The target was 4a-hydroxytetrahydrobiopterin dehydratase from Pseudomonadota.

Target sequence: MSFDMSDELQGWERRDKPPTLYRRFSFERYAQTRAFLDALSVLCDEFKRHPQNISFGTTYVNVTLEPADDKVFASQDETFAARISALAEQGK

Starting nanobody sequence: QVQLVETGGGSVQAGDSLTLSCAASERISSFKVLGWYRQVPGKEREPVAALLSIGGMKNYADSVEGRFTISRDNAKNTMYLRMSSLKPEDTAVYYCAAGEKDSFDLIYDYWGQGTQVTVSS

Predicted complex (target, then binder):
Amino acid sequence: MSFDMSDELQGWERRDKPPTLYRRFSFERYAQTRAFLDALSVLCDEFKRHPQNISFGTTYVNVTLEPADDKVFASQDETFAARISALAEQGK
Amino acid sequence: QVQLVETGGGSVQAGDSLTLSCAASERISSFKVLGWYRQVPGKEREPVAALLSIGGMKNYADSVEGRFTISRDNAKNTMYLRMSSLKPEDTAVYYCAAGEKDSFDLIYDYWGQGTQVTVSS
Repeated sequence: MSFDMSDELQGWERRDKPPTLYRRFSFERYAQTRAFLDALSVLCDEFKRHPQNISFGTTYVNVTLEPADDKVFASQDETFAARISALAEQGK
Repeated sequence: QVQLVETGGGSVQAGDSLTLSCAASERISSFKVLGWYRQVPGKEREPVAALLSIGGMKNYADSVEGRFTISRDNAKNTMYLRMSSLKPEDTAVYYCAAGEKDSFDLIYDYWGQGTQVTVSS
């Protein structure tokens, strides 16, 4: 039985060594990038969790996730990734 | 009084890697933002990288994104700038900085004296 990733993970790149999910979010101007960063900060507090790496510039935010447990992605990781993607949709 | 001291500068060739260190006289974990700036003689000091306490978020200038990495080691009371794939354009005096306020506006209260990085073709 294979594990299927949900449609909510569209846009995330899966890497295997080490296992990570990666996505670059792009914005037209800094105000949108800043709004996303503010929302992401709140989301991380809600989940008591933050991505392995968050990096940003004026018009982008790069997010790297590692699995929460057992070095294998599970539904909790997909939920977190989907919530991050939803934040980027709000700024449009 | 907070003191920041940069080390690790030097001369390298294009394509090389170099790691700068910045030691703090106070607990580095008490600062809300840590950063690196650089200055070419005759030009304004420009931002390079920042590490914010908000979610451990990192900010990079577009010109260094993907090549430079900012980090810290609270136990050693030190922050770092790992620079890879160095270009002659990265030649500058590099300054570390620290701020007490948690903000994406990246406000710094304390500055180091700088360390020279020279990248030859």

All structures and changes in binding described here were predicted by computer, and none was measured in the laboratory.

The first step made Leu52Met/Asn59Ser in the binder's CDR2 (numbering is sequential along each chain). Both original residues lay against target Phe56, and Asn59 also hydrogen bonded to its backbone. The variant came out far behind the starting design in the prediction, so the start remained the template for further mutations. No reliable binding mode emerged. Serine may have been too short to replace asparagine, but its effect could not be separated from that of methionine.

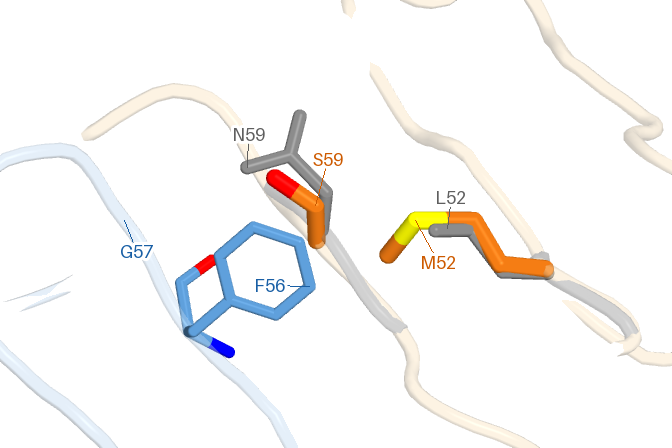
Leu52Met/Asn59Ser overlaid on the template's pose near target Phe56 and Gly57, with old side chains in gray, new ones in orange and target residues in blue. In every panel, a dashed line is a polar contact in that particular model; some don't hold up in repeat predictions, and the text doesn't count them.

Lys58Thr/Phe104Leu changed both CDR2 and CDR3. Binder Lys58 had paired its backbone with those of target Ile54 and Phe56 and touched Ser55, while binder Phe104 had rested on target Arg34, Leu37, Asp38 and Phe56. This pair was predicted to bind far worse and could not be placed on the target with confidence. Threonine can make the same backbone bonds as lysine, so the cause probably lay in side-chain fit or loop shape, at either position.

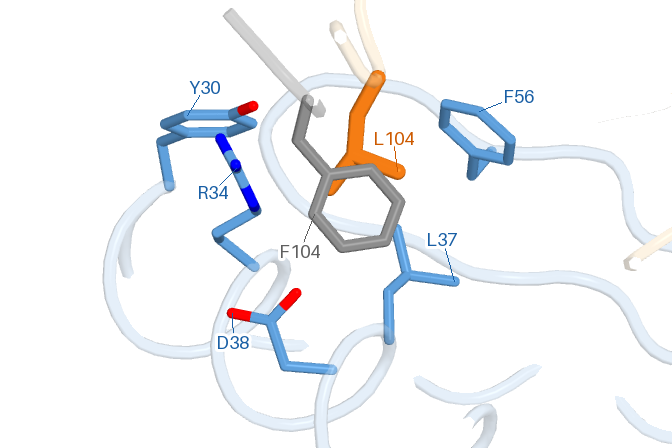
Phe104Leu with target Tyr30, Arg34, Leu37, Asp38 and Phe56.

Lys58Val/Asn59Leu replaced neighboring binder residues that ran along the target strand from Ile54 to Phe56 and hydrogen bonded to its backbone. The prediction put the variant far behind the template, with no dependable pose. Leucine is close to asparagine in size but lacks its polar amide, which may have mattered beside an exposed backbone. The branched valine could also have contributed.

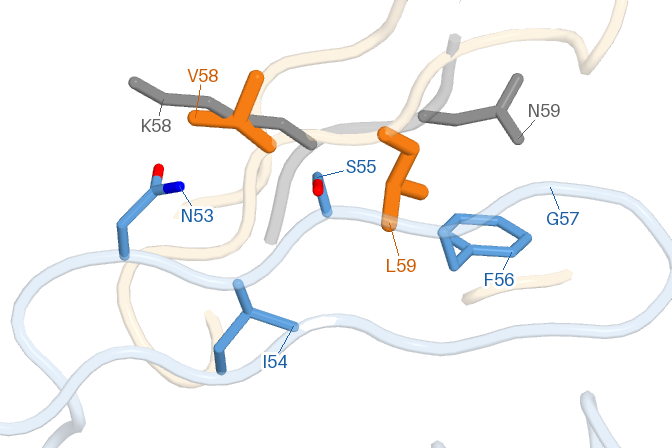
Lys58Val/Asn59Leu beside target residues Asn53 to Gly57.

Phe104Ala removed the binder ring that had lain between target Phe56 and the helix bearing Arg34, Leu37 and Asp38. Predicted binding was far worse, and the binder's position became uncertain. As a single mutation, this tied the loss to position 104. A methyl group was probably too small to cover the nonpolar surface around target Leu37.

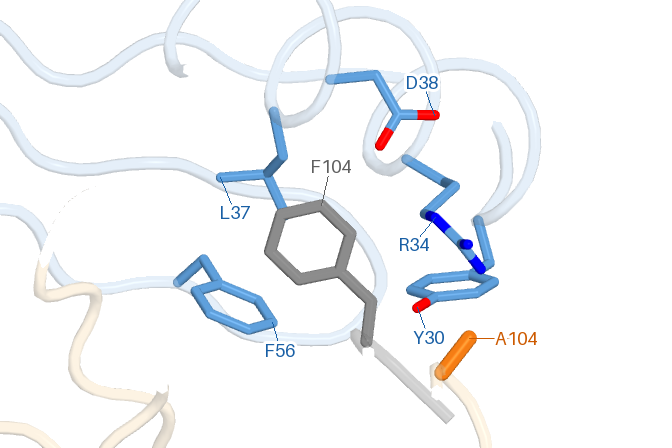
Phe104Ala overlaid on the template's pose, with target Tyr30, Arg34, Leu37, Asp38 and Phe56.

The next step, Asn59Ala, shortened the binder residue that had both touched target Phe56 and hydrogen bonded to its backbone. It came out far behind in the prediction, and no trustworthy complex was obtained. Alanine offers little surface and no side-chain hydrogen bond, and either shortfall could explain this. Losing Asn59 might therefore have been enough to account for the earlier pairs that replaced it.

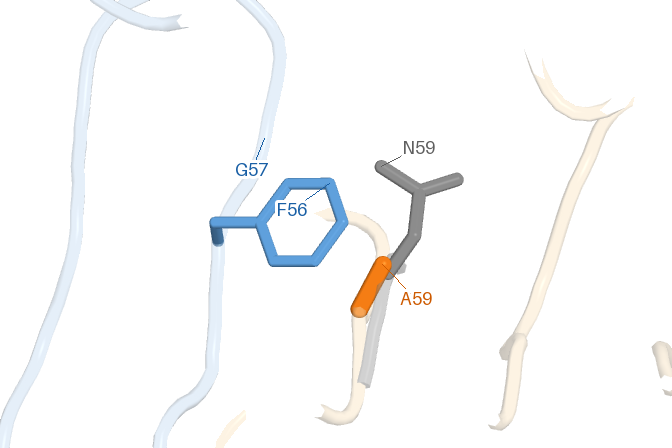
Asn59Ala next to target Phe56 and Gly57.

Lys58Gln/Asn59Val returned to the binder residues lining target Ile54, Ser55 and Phe56. The variant was predicted to bind far worse than the template, and its placement was too uncertain for contacts to be read. Glutamine kept a long polar side chain at 58, whereas valine removed the amide at 59. Given Asn59Ala, the second change was the likelier cause, although this step did not isolate it.

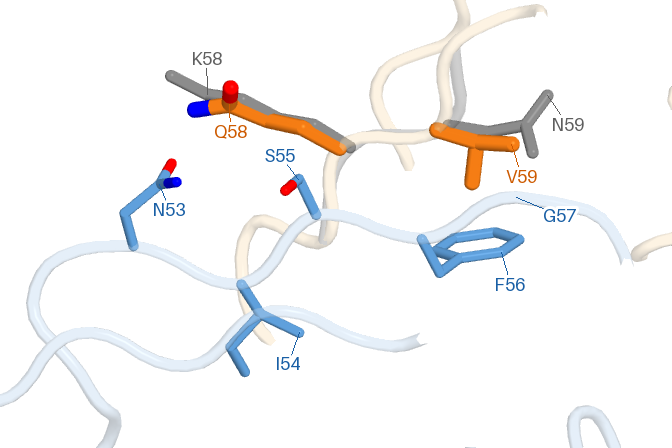
Lys58Gln/Asn59Val overlaid on the template's pose, alongside target Asn53 to Gly57.

In Met57Ile/Phe104Asn, two hydrophobic binder residues changed together. Met57 had reached between the target's helix (Leu37, Leu40, Ser41) and strand (Ile54, Phe56), and Phe104 had shared target Leu37 and Phe56 with it. The pair fell far behind in the prediction, without a credible binding mode. Isoleucine is shorter and less flexible than methionine, and asparagine is small and polar, so either could have disrupted this hydrophobic cluster.

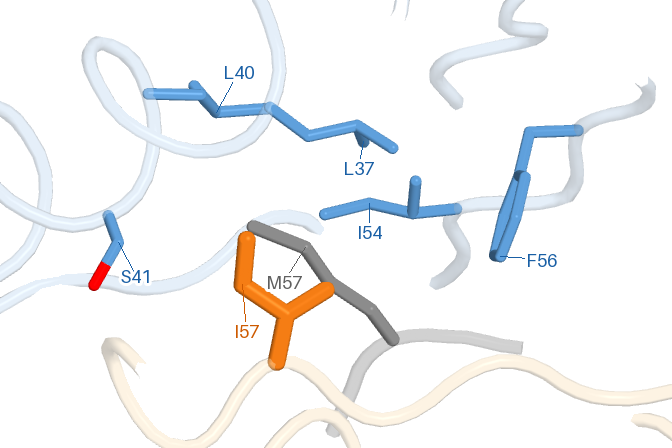
Met57Ile among target Leu37, Leu40, Ser41, Ile54 and Phe56.

Asn59Trp put a large aromatic side chain in place of the binder amide that had bonded to the backbone of target Phe56. It was predicted to bind worse, though the loss was smaller than with alanine. Tryptophan still leaned on target Phe56, but the hydrogen bond was gone. Its broad surface probably made up for part of what asparagine had supplied, and the template kept Asn59.

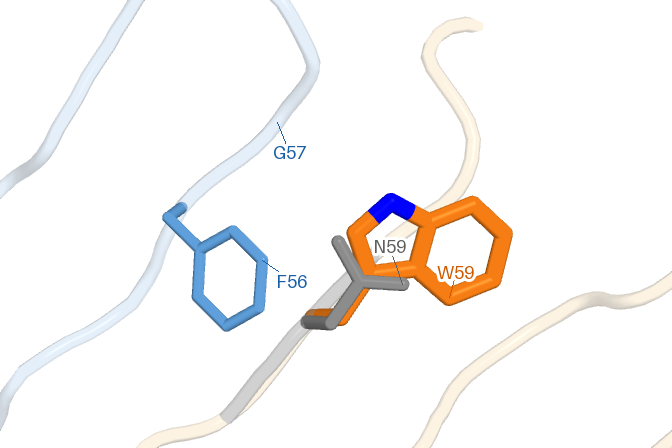
Asn59Trp with target Phe56 and Gly57.

Gly55Val added a side chain where the binder's CDR2 had only grazed target His50 and Ile54. The variant came out behind the template in the prediction. Valine made fuller contact with the target, at Ser41, Cys44 and His50, so added contact alone was no guide to the outcome. Its branched side chain may have crowded the site or strained a loop shape that glycine adopted easily.

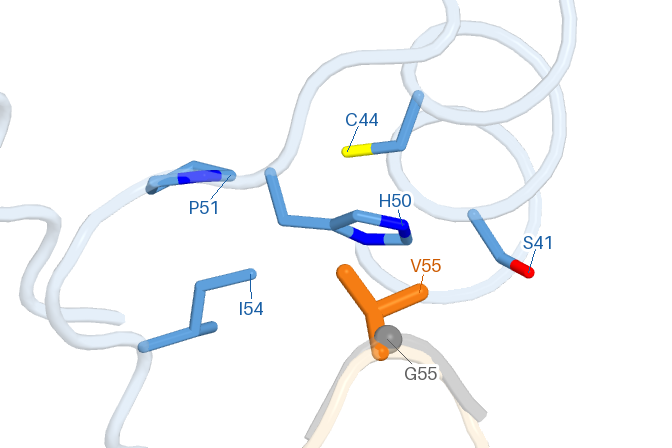
Gly55Val near target Ser41, Cys44, His50, Pro51 and Ile54.

Phe104Leu/Leu106Gly lay entirely within CDR3. Binder Phe104 had covered target Arg34, Leu37, Asp38 and Phe56, while Leu106 had made no consistent contact with the target. Binding was predicted to be far worse, and the complex was poorly defined. Glycine might have loosened the loop or removed internal support from it, but the smaller side chain at 104 could also have been responsible.

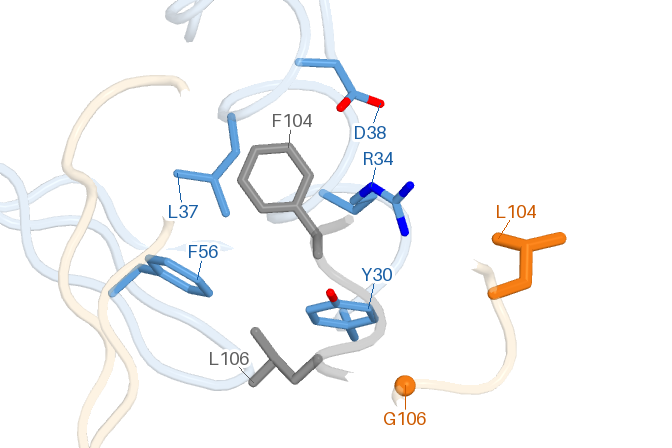
Phe104Leu/Leu106Gly overlaid on the template's pose, with target Tyr30, Arg34, Leu37, Asp38 and Phe56.

Ile54Tyr changed a binder CDR2 residue that had just brushed target Ser41. The prediction placed it far behind the template, which was still the starting design, and gave no reliable pose. The slight original contact did not explain so large a loss. Tyrosine may have been too long to fit beside the target helix, or isoleucine may have helped shape the loop.

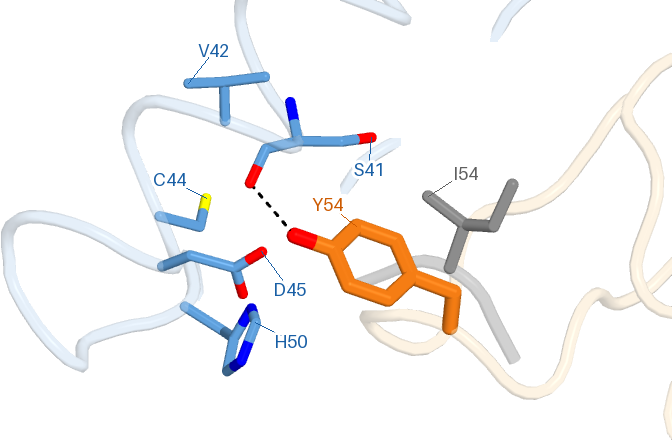
Binder Ile54Tyr beside target Ser41, Val42, Cys44, Asp45 and His50.

Gly55Ala added a methyl group to the binder glycine that had lightly touched target His50 and Ile54. This variant was predicted to bind better and became the template. Alanine made only light contact with target Cys44, His50 and Ile54. Together with the valine result, this suggested room for a small side chain only, with alanine perhaps steadying the loop without crowding it.

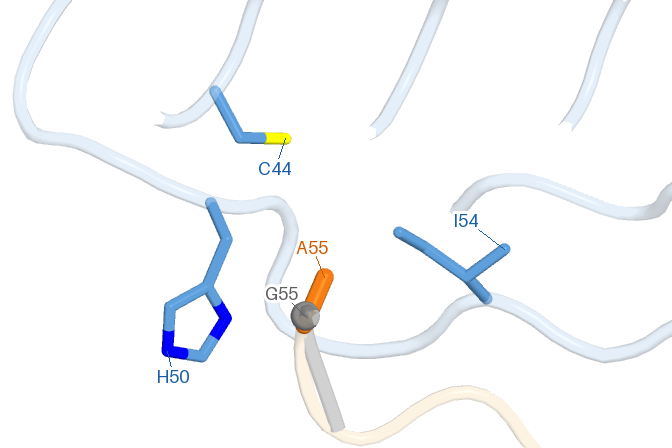
Gly55Ala with target Cys44, His50 and Ile54.

Gly56Phe/Phe104Leu was made on the template carrying Ala55. There, binder Gly56 had scarcely reached target Ile54, and Phe104 had contacted target Arg34, Leu37 and Phe56. The pair came out ahead in the prediction, and both mutations were carried forward. The binder's new Phe56 settled against target His50, and Leu104 kept the contacts of the ring it replaced, although a hydrogen bond from binder Lys58 to target Asn53 was lost. Aromatic packing on histidine was a plausible source of the gain, but neither mutation was tested alone. Leucine at 104 was evidently acceptable here, so its earlier losses may have reflected the partner mutations or the absence of support from the altered CDR2.

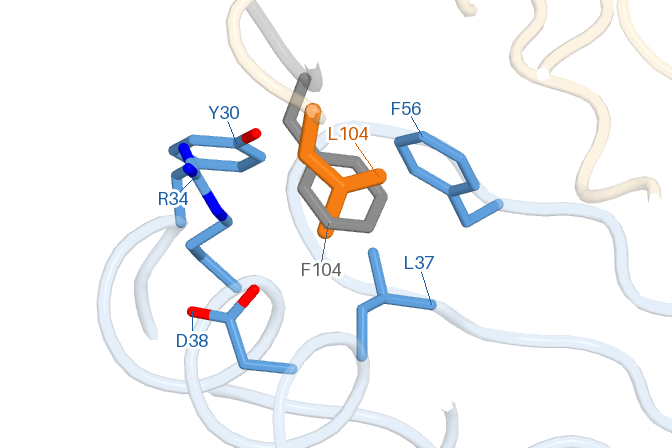
Phe104Leu shown against target Tyr30, Arg34, Leu37, Asp38 and Phe56.

Glu100Leu/Lys101Glu removed one charge and reversed another in the binder's CDR3, at positions with no lasting target contact. Predicted binding was about the same, and the template was left as it stood. Neither new residue engaged the target, which probably explained why such different chemistry had so little net effect.

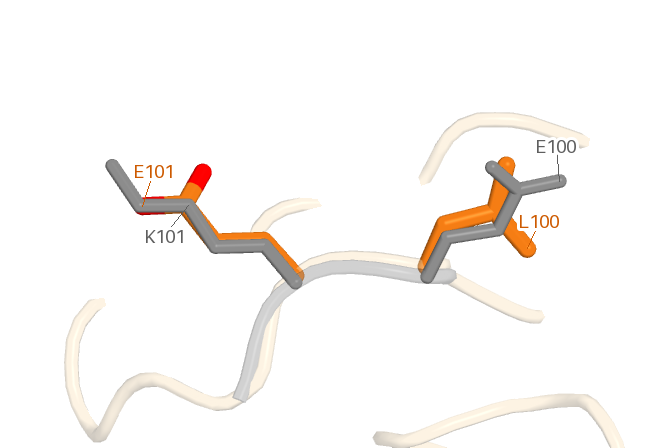
Glu100Leu/Lys101Glu in the binder, with no target residue close enough to be drawn.

Ile107Val trimmed a carbon from another CDR3 residue that had no regular contact with the target. The variant came out roughly level with the template in the prediction and was not adopted. Valine likewise stayed off the interface, and as a similarly branched hydrophobic residue it probably preserved any role isoleucine had within the binder.

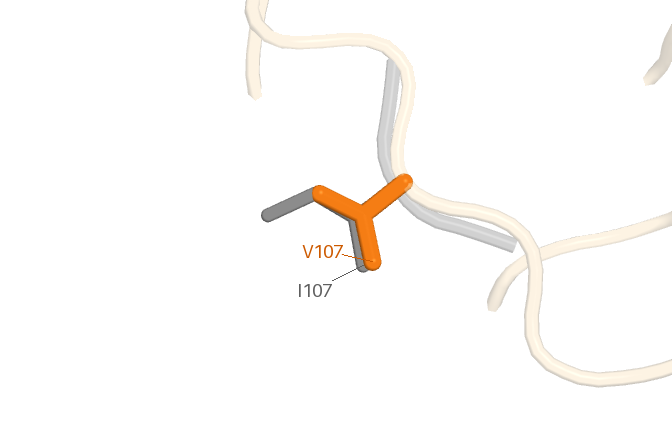
Ile107Val in the binder, with no target residue within drawing distance.

Asp105Ser replaced the CDR3 carboxylate that had formed a salt bridge with target Arg34. The variant was predicted to bind far worse. Serine made only glancing contact with the arginine, and neighboring binder Leu104 lost its contact with target Phe56. The charge pair probably supplied attraction of its own and also helped hold CDR3 against the target helix, so Asp105 appeared important in both respects.

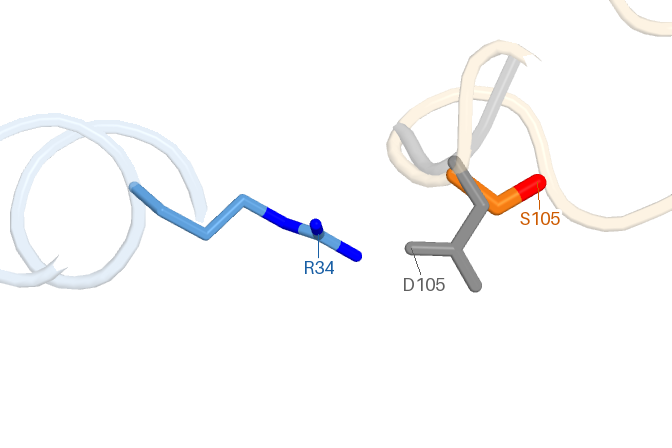
Asp105Ser facing target Arg34.

Leu52Phe/Glu100Leu combined a change at binder Leu52, which had lain against target Phe56, with one at Glu100, which had no stable target contact. The prediction put this variant ahead, and it became the template with both mutations. Phe52 also rested on target Phe56, Leu100 remained off the interface, and binder Leu104 no longer touched target Phe56. Ring-to-ring packing at 52 was the likelier reason for the gain, since Glu100Leu had earlier been part of a neutral pair, but no variant isolated it.

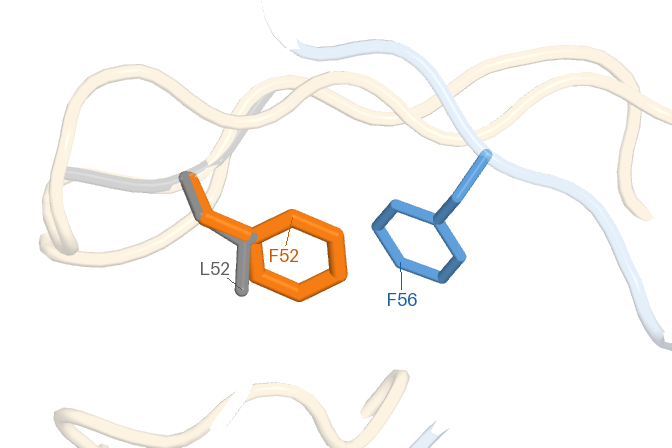
Leu52Phe beside target Phe56.

Phe52Gly/Lys101Glu removed the binder ring lying on target Phe56 and reversed the charge of a CDR3 residue outside the interface. It came out far behind in the prediction, leaving the template unchanged. No convincing pose was found. Because Lys101Glu had been tolerated alongside Glu100Leu, suspicion fell mainly on glycine, which would have uncovered part of target Phe56 and could have made CDR2 more flexible.

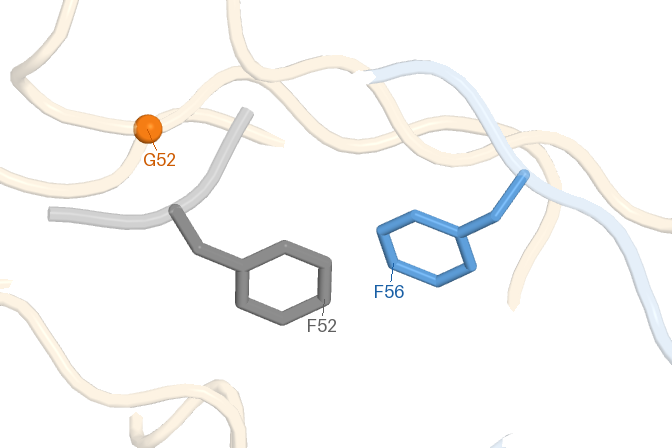
Phe52Gly with target Phe56.

The best design overall carried Leu52Phe/Gly55Ala/Gly56Phe/Glu100Leu/Phe104Leu. It was predicted to bind far better than the starting nanobody, and its interface was modelled with confidence.

Final sequence: QVQLVETGGGSVQAGDSLTLSCAASERISSFKVLGWYRQVPGKEREPVAALFSIAFMKNYADSVEGRFTISRDNAKNTMYLRMSSLKPEDTAVYYCAAGLKDSLDLIYDYWGQGTQVTVSS

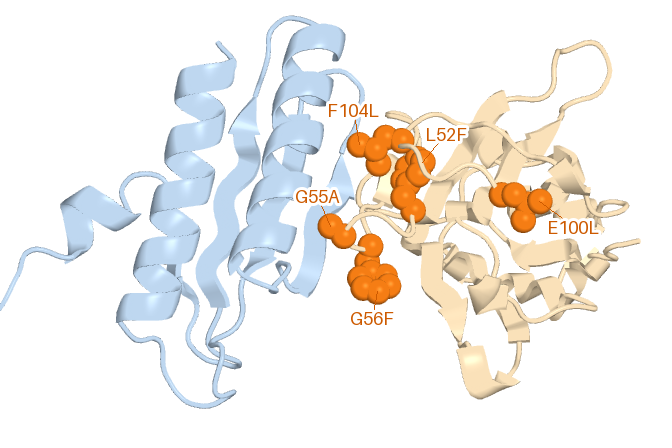
The whole final complex, with the target in pale blue, the binder in pale orange and side chains that differ from the start as orange spheres.

The predictions favored a binder built around target Phe56 and its strand. Binder Lys58 and Tyr60 paired with that strand through their backbones, and Met57 filled the hydrophobic space between it and the helix. Position 59 did best with asparagine, which combined packing with a hydrogen bond, and position 52 with a large hydrophobic side chain, phenylalanine in the best design. Binder Glu65 formed a salt bridge with target Arg24, hydrogen bonded to target Asn62 and touched target Tyr60. Binder Tyr60 and Glu65 were never mutated, and Met57 and Lys58 only in pairs, so the case for keeping them rested largely on their modelled contacts.

At the target helix, the predictions favored aspartate at binder 105 opposite target Arg34, and a substantial hydrophobic residue at 104 over target Leu37, with leucine succeeding only alongside binder Ala55 and Phe56. Near target His50, they favored that same combination of a small side chain at 55 and an aromatic one at 56. Binder positions 100, 101 and 107 appeared tolerant of the changes tried. The mutations to avoid, on predicted binding, were those that replaced binder Asn59, removed the charge at 105, cut 104 down to alanine, or placed valine at 55 or tyrosine at 54, and probably also one that stripped the side chain from 52.